Mutating a nanobody against a NUMOD4 domain-containing protein

A single tyrosine is the only aromatic residue in the binding site of our target, a NUMOD4 domain-containing protein from Microbacteriaceae. The rest of the site takes in a stretch of strand and part of a helix. Nobody has measured binding here: every structure and outcome comes from a predictive model.

The target sequence: MERTMNTEVVPLEDGFHRVSTPASGVIGFVREHNGRYEVLRGRVRQATRSEGQYSTMNVALIALTHA

The starting nanobody: QVQLVESGGGSVQAGGSLRLSCAASGSDSDLDSAGWFRQAPGKEREGVAALGIRFNFLYYANSVKGRFTVSLDNAKNTVYLQMNSLKPEDTALYYCAASRSGSTGLLSPGSYDYWGQGTQVTVSA

Computed backbone of the complex, before any changes:
């Protein structure tokens, strides 16, 4: 069973990517900056909790969606 | 080497629908990721929709989310773009792109090594 099924990613400005699922809506963001990918959990960009930085987008998305 | 062939382009009125297809073939046609890009005259090529096959992550430009759907038929090595509620600003030459290796920034052209020749989509008011 895959937790990432139907995960949708929408690139925004300044390296942010909004991440959503059908079950939960927006679950967080991944910010790409200087080749690193920061996981930001929360429904809105201004009110997120950082959950670490990762070297690739896929690993960041897995961390966000599998936490 | 991977060869990509697009089909399904054409002319429609605003509010209409089109479905683009991109068939992959070659000496090794297993794909890791695939995407759709578009370019209108005088503008830069932009990412429209893409999917990462291994993890089933779906990427959409904000301007098309809710109207376009990207999908894959793994048995046919064919990627589709279902385009609904078309607008004149969707008029462009649409390209299919693919990569055999993991990618970052799936709506970035630099993430892709293989490209089709493009299929024209024209949406009239």
């Amino acid at each position: 069973m895959e937790r990432t099924m139907n995960t949708e990613v929408v690139p925004l400005e300044d390296g942010f990517h909004r991440v959503s699922t059908p079950a939960s809506g927006v679950i967080g963001f991944v910010r790409e900056h200087n080749g690193r990918y920061e996981v930001l959990r929360g429904r809105v960009r201004q009110a997120t909790r950082s959950e670490g930085q990762y070297s690739t987008m896929n690993v960041a998305l897995i961390a966000l969606t599998h936490a | 080497q991977v060869q990509l062939v697009e089909s399904g382009g054409g002319s429609v009125q605003a509010g209409g629908s089109l479905r683009l297809s991109c068939a992959a073939s070659g000496s090794d046609s297993d794909l890791d990721s695939a995407g759709w890009f578009r370019q209108a005259p005088g503008k830069e090529r932009e990412g429209v929709a893409a999917l990462g096959i291994r993890f089933n992550f779906l990427y959409y430009a904000n301007s098309v989310k809710g109207r376009f759907t990207v999908s894959l038929d793994n048995a046919k090595n064919t990627v589709y773009l279902q385009m609904n509620s078309l607008k004149p600003e969707d008029t462009a030459l649409y390209y299919c792109a693919a990569s055999r290796s993991g990618s970052t920034g799936l709506l970035s052209p630099g993430s892709y090594d293989y490209w089709g020749q493009g299929t024209q989509v024209t949406v009239s008011a």

Residues are numbered straight along each chain, with no antibody scheme, and all mutations are in the binder. At the start, binder L58 and Y60 form backbone hydrogen bonds with the target's T7 to V9 segment, much as neighboring strands do in a sheet. The binder's CDR2 phenylalanines, F55 and F57, lean on the target helix, while T104 in CDR3 meets that tyrosine, Y37. Each trial builds on the best design so far and is compared with it.

In trial 1, the L58->R substitution sharply reduces predicted affinity. The leucine bonds through its backbone to target T7 and V9 and rests against E8. With arginine, the model finds no reliable arrangement of the complex. Arginine can make the same backbone bonds, so the contacts leave the loss unexplained.

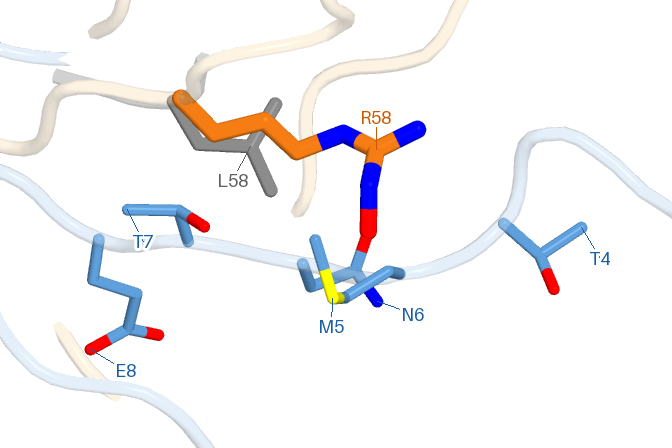
L58->R near target T7 and E8, with the old side chain gray, the new one orange and target residues blue. Each close-up shows one of several predicted models, with close polar atoms joined by dashes; a bond that most other predictions lack is treated as absent in the text.

Trial 2 brings N56->V, F57->N, Y59->K and S103->I, and the predicted hold is much looser. Binder F57 lies against target T7, N58, L61 and I62, and binder Y59 covers V9. Trading both rings for polar side chains plausibly strips away nonpolar contact, and no convincing complex remains.

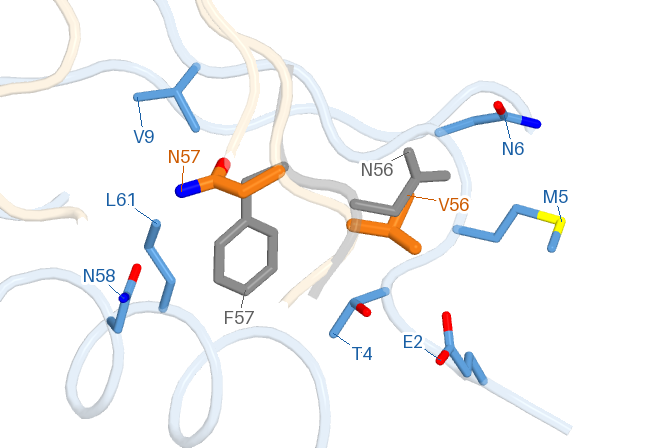
N56->V and F57->N, overlaid on the earlier pose, near target N6, N58 and L61.

Trial 3 combines F57->L, Y59->G, S103->R and T104->A, and the consequence for complex formation is a large predicted loss. Leucine keeps binder position 57 hydrophobic, but glycine offers target V9 no side chain and alanine offers Y37 little. Any of these could explain why the pose becomes uncertain.

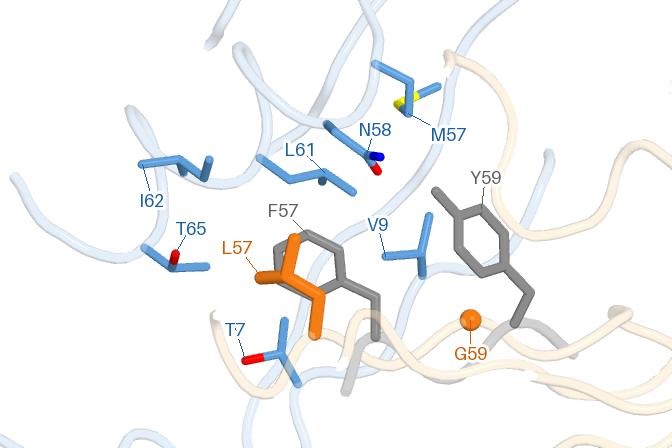
F57->L and Y59->G near target V9, L61 and I62.

Trial 4, Y59->L alone, is flagged for a large predicted affinity loss. The tyrosine sits on target V9, and with leucine the model cannot place the binder reliably. Hydrophobicity alone seems insufficient; the broad, flat ring probably matters.

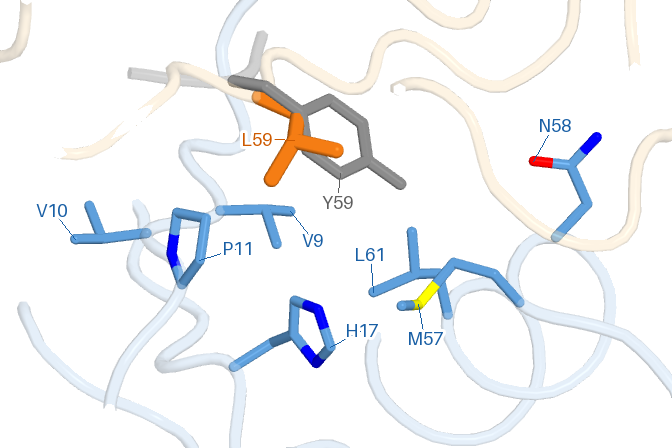
Y59->L near target V9 and P11.

Consider R54->H, N56->R, F57->P and T104->D, in trial 5. They badly hurt predicted binding and leave no dependable pose. Proline removes the ring from the target helix and constrains the backbone just before the strand pairing, though it is only one suspect among four.

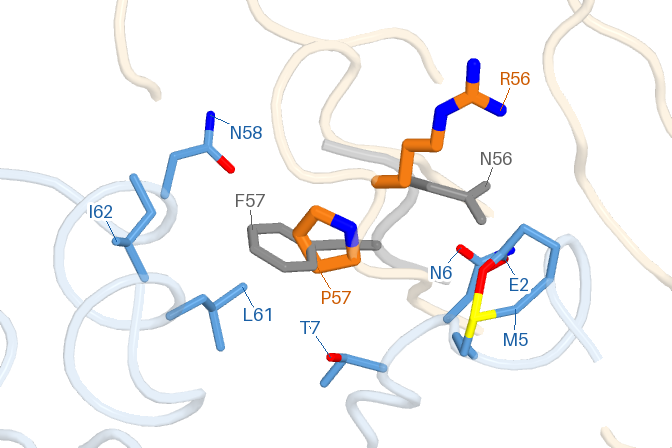
F57->P and N56->R near target N6, T7 and L61.

For trial 6, with F55->E, F57->S, L58->T and T104->E, the computed call is far worse. Both phenylalanines that touch target I62 become polar, which should suit a nonpolar helix face poorly, and the complex is no longer well defined.

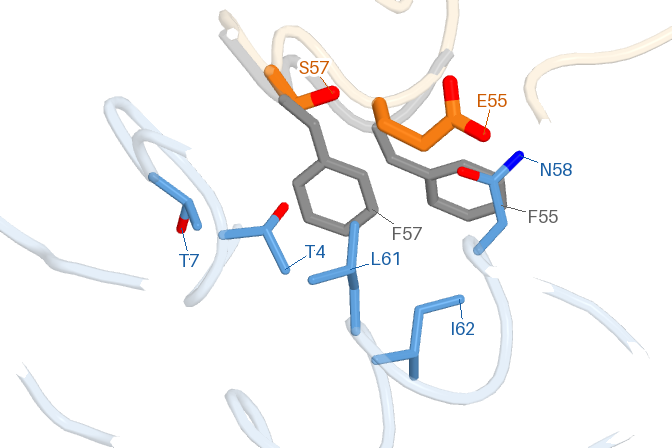
F57->S and F55->E, overlaid on the earlier pose, near target L61 and I62.

In trial 7, the substitutions F55->L, N56->F, L58->Y and Y59->I greatly reduce predicted affinity, leaving no trustworthy pose. The binder loses rings that meet target I62 and V9 and acquires rings at neighboring positions. Placement appears to count for more than total aromatic content.

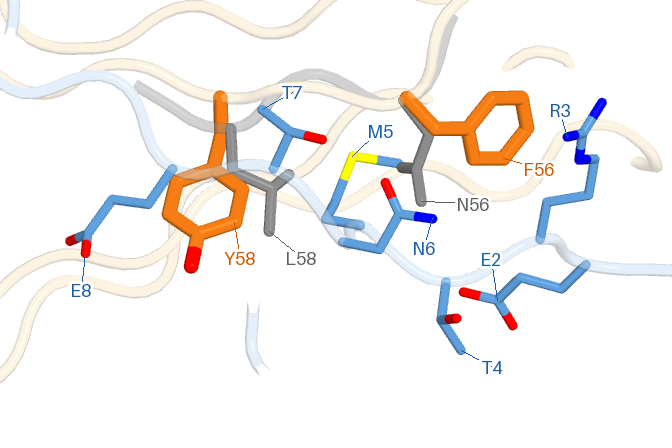
L58->Y and N56->F near target N6, T7 and E8.

Trial 8 changes G52->N, and the predicted hold is much tighter. The glycine has no steady contact, whereas the asparagine just grazes target N58 on the helix. So light a touch hardly explains the gain; replacing a flexible glycine may also steady CDR2. This becomes the best design so far.

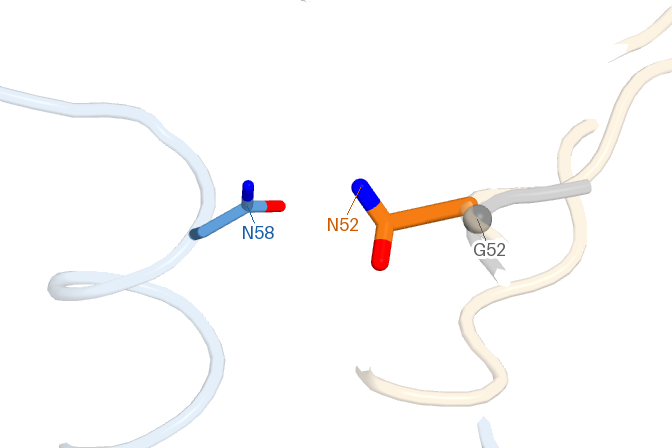
G52->N beside target N58.

Trial 9 tries F57->T, L58->H, Y59->I and T104->V, with a large predicted loss in complex formation. Small branched side chains replace the rings on target L61, I62 and V9 and probably cannot cover the same surface. Even with binder N52 present, no reliable pose emerges.

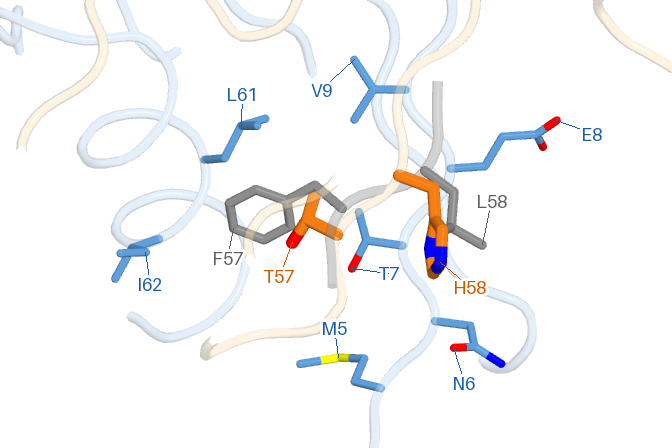
F57->T and L58->H near target T7, E8 and L61.

Trial 10, with R54->Y, N56->L, F57->N and T104->W, is flagged for a steep drop in predicted affinity. The pose is again uncertain. Asparagine is a poor chemical match for target L61 and I62, and tryptophan may crowd Y37, but these effects cannot be separated.

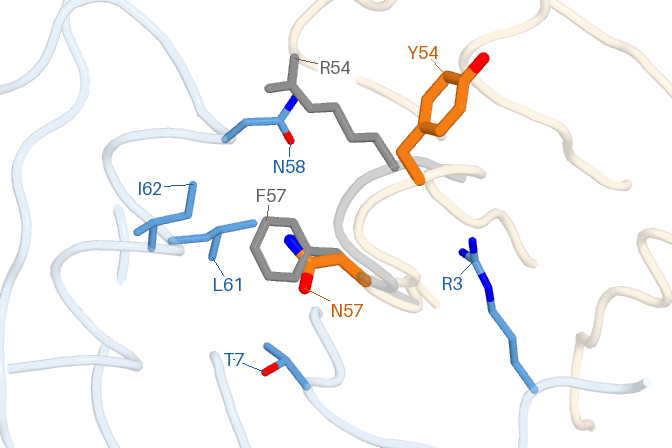
F57->N and R54->Y, overlaid on the earlier pose, near target T7, L61 and I62.

Take I53->N, L58->Y, Y59->V and L107->F, in trial 11. They severely hurt predicted binding, and the model settles on no clear complex. Binder L107 normally touches target P11, so that contact may suffer, but losing the ring over V9 is an equally plausible cause, given trial 4.

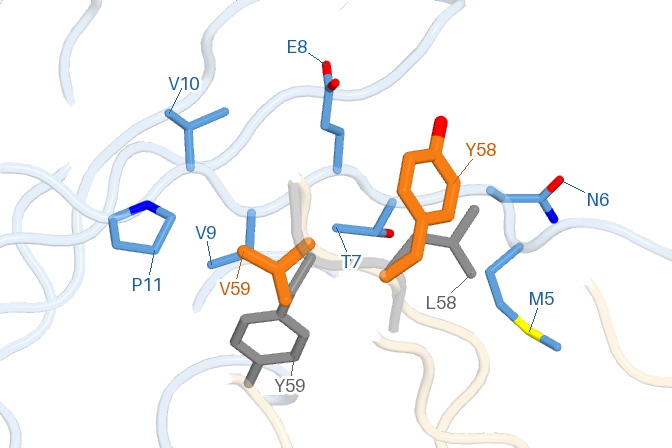
L58->Y and Y59->V near target E8, V9 and P11.

For trial 12, with N52->D, F55->Y, N56->Q and T104->N, the computed call is worse. Binder D52 hydrogen bonds to target N58, Y55 keeps the helix contacts, and Q56 reaches target M5. Binder N104 adds hydrogen bonds to target Y37 and the M57 backbone. These contacts look favorable and do not explain the decline.

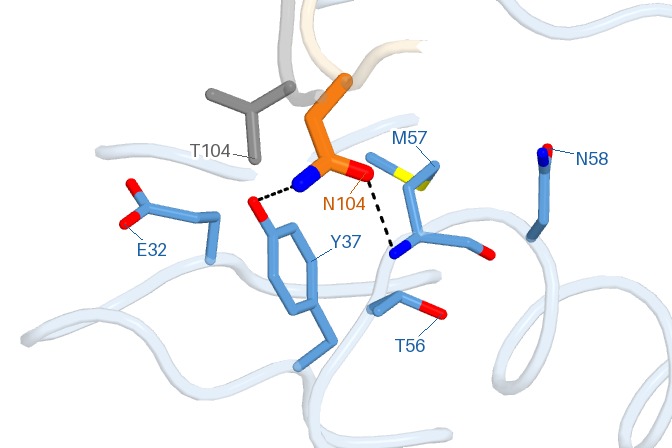
T104->N near target Y37 and M57.

In trial 13, the substitutions F55->L, F57->Y, L58->V and L107->H strongly reduce predicted affinity. The backbone pairing survives, but binder Y57 lacks the phenylalanine's contacts with target N58 and I62, and H107 leaves P11. Binder N62, K65 and T104 also lose contacts with target R18, E8 and Y37, respectively. New contacts with target R3 and M5 apparently do not compensate.

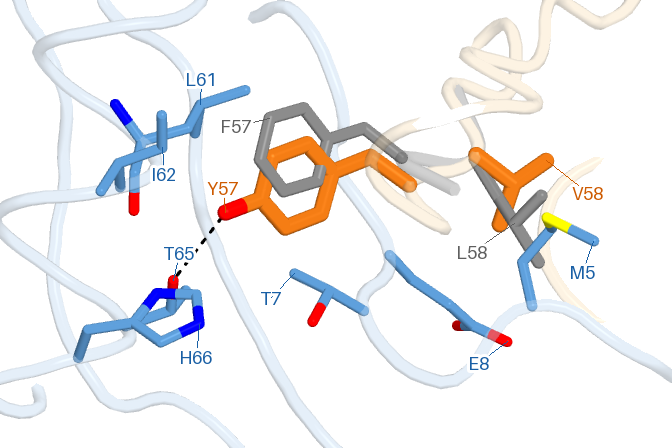
F57->Y and L58->V near target T7, E8, L61 and I62.

Trial 14 brings N52->E, F55->Y, L58->R and S101->K, and the predicted hold is tighter. The longer binder E52 both hydrogen bonds to and rests against target N58. Binder Y55 stays on the helix, F57 slips off target I62, and K101 has no steady partner. Binder R58 keeps the backbone pairing, so the mutation that fails in trial 1 is tolerated in this context. All four carry forward, with the credit undivided.

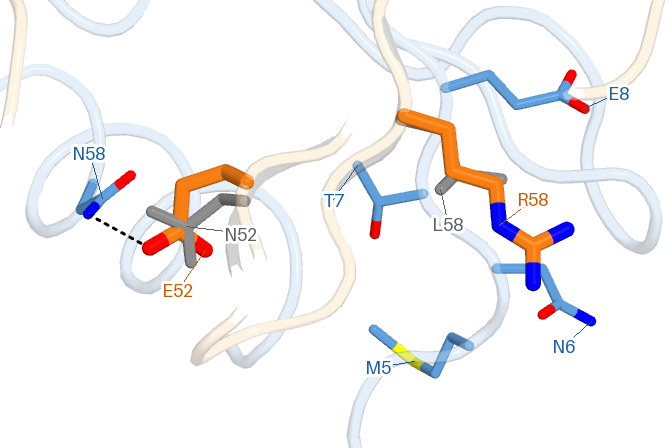
L58->R and N52->E near target T7, E8 and N58.

Trial 15 combines D30->S, E52->D, T104->N and G110->S, and the consequence is a predicted loss. Binder N104 again bonds to target Y37 and the M57 backbone, and neither serine makes steady contact. The shorter D52 keeps the hydrogen bond to target N58 but gives up the packing. Trial 12 also declines with this aspartate, which makes it a suspect, though it is never tested alone.

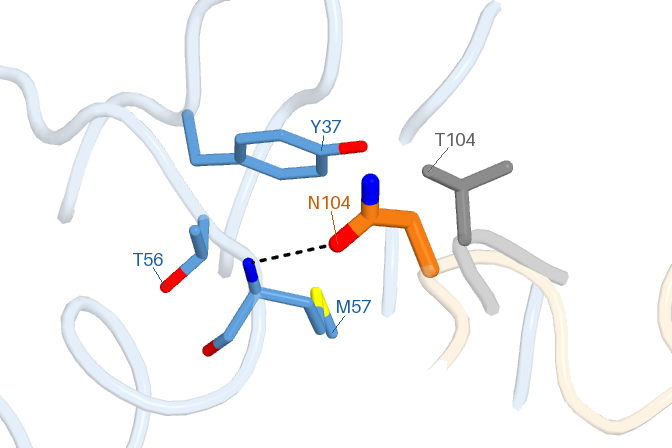
T104->N near target Y37, T56 and M57.

Trial 16, with N56->Q, G102->E, T104->N and G105->A, is flagged for a predicted affinity gain. Binder E102 hydrogen bonds to target N58, while E52 loses that bond and keeps its packing. Where threonine only brushes target Y37, binder N104 bonds to it and to the M57 backbone, and nestles against Y37, T56 and M57. Binder Q56 grazes target T7, and A105 has no steady contact. Since N104 also appears in two weaker variants, the gain belongs to the combination, which becomes the best design so far.

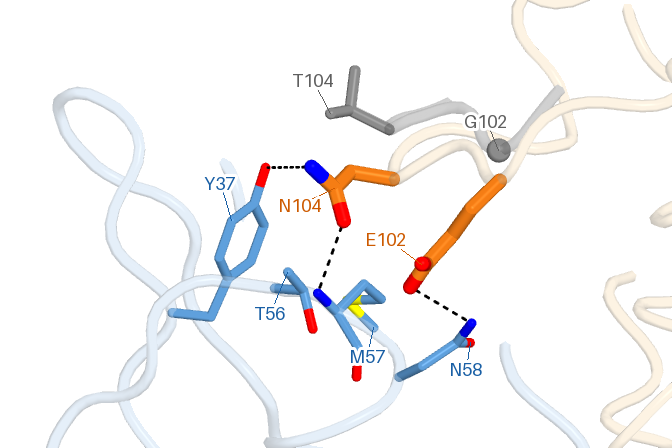
T104->N and G102->E near target Y37, M57 and N58.

Consider Y55->K, in trial 17. It greatly hurts predicted binding. The tyrosine lies against target N58 and I62, and with lysine no credible pose remains. A flexible, charged chain probably cannot stand in for a ring on this patch.

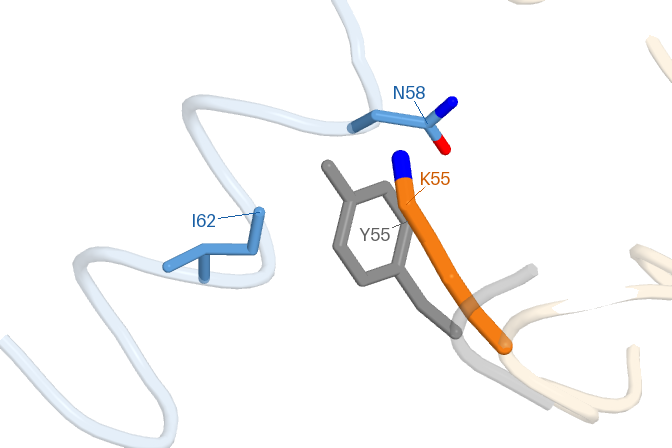
Y55->K, overlaid on the earlier pose, near target N58 and I62.

For trial 18, with E52->L, Y55->F, R58->S and N104->F, the computed call is far worse, with no dependable pose. Phenylalanine already serves at binder position 55 in earlier designs, so suspicion falls elsewhere. F104 cannot make the side-chain hydrogen bonds to target Y37 and M57, and L52 puts a nonpolar group beside target N58.

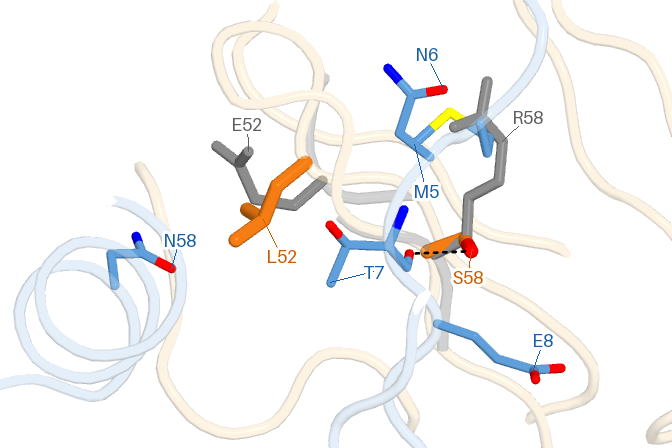
R58->S and E52->L near target T7, E8 and N58.

The overall best is the design from trial 16, predicted to bind far better than the start and modelled with a confident interface. Relative to the start, it carries G52->E, F55->Y, N56->Q, L58->R, S101->K, G102->E, T104->N and G105->A.

Its sequence: QVQLVESGGGSVQAGGSLRLSCAASGSDSDLDSAGWFRQAPGKEREGVAALEIRYQFRYYANSVKGRFTVSLDNAKNTVYLQMNSLKPEDTALYYCAASRKESNALLSPGSYDYWGQGTQVTVSA

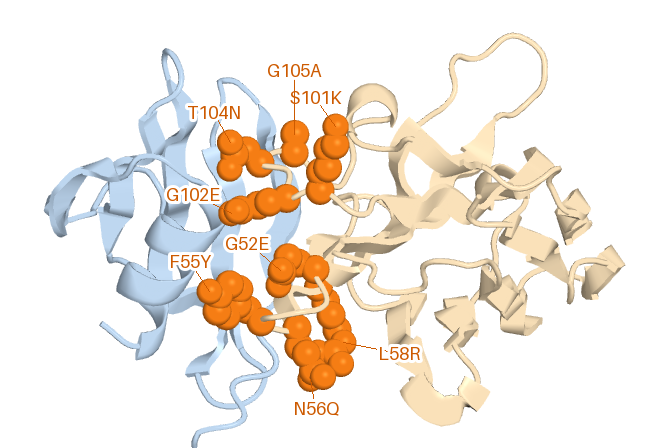
The final complex, with the target pale blue, the binder pale orange and the mutated side chains as orange spheres.

The predictions favor a binder that pairs with the target's strand and lays aromatic rings on the nonpolar surface beside it. Binder positions 58 and 60 supply the backbone bonds to target T7 and V9, with leucine or, in the right context, arginine at 58. Keep binder Y59 over target V9, F57 against L61 and I62, and phenylalanine or tyrosine at 55 against N58 and I62. The model also retains binder L107 on target P11, N62 bonded to R18, and K65 in a salt bridge with E8.

Around target N58 and Y37, the predictions favor polar partners: asparagine or glutamate at binder position 52 and, as part of a combination, E102 and N104. Avoid lysine at 55 and leucine at 59, each costly on its own. Be wary of aspartate at 52 and of any replacement for F57, although that evidence comes only from grouped mutations.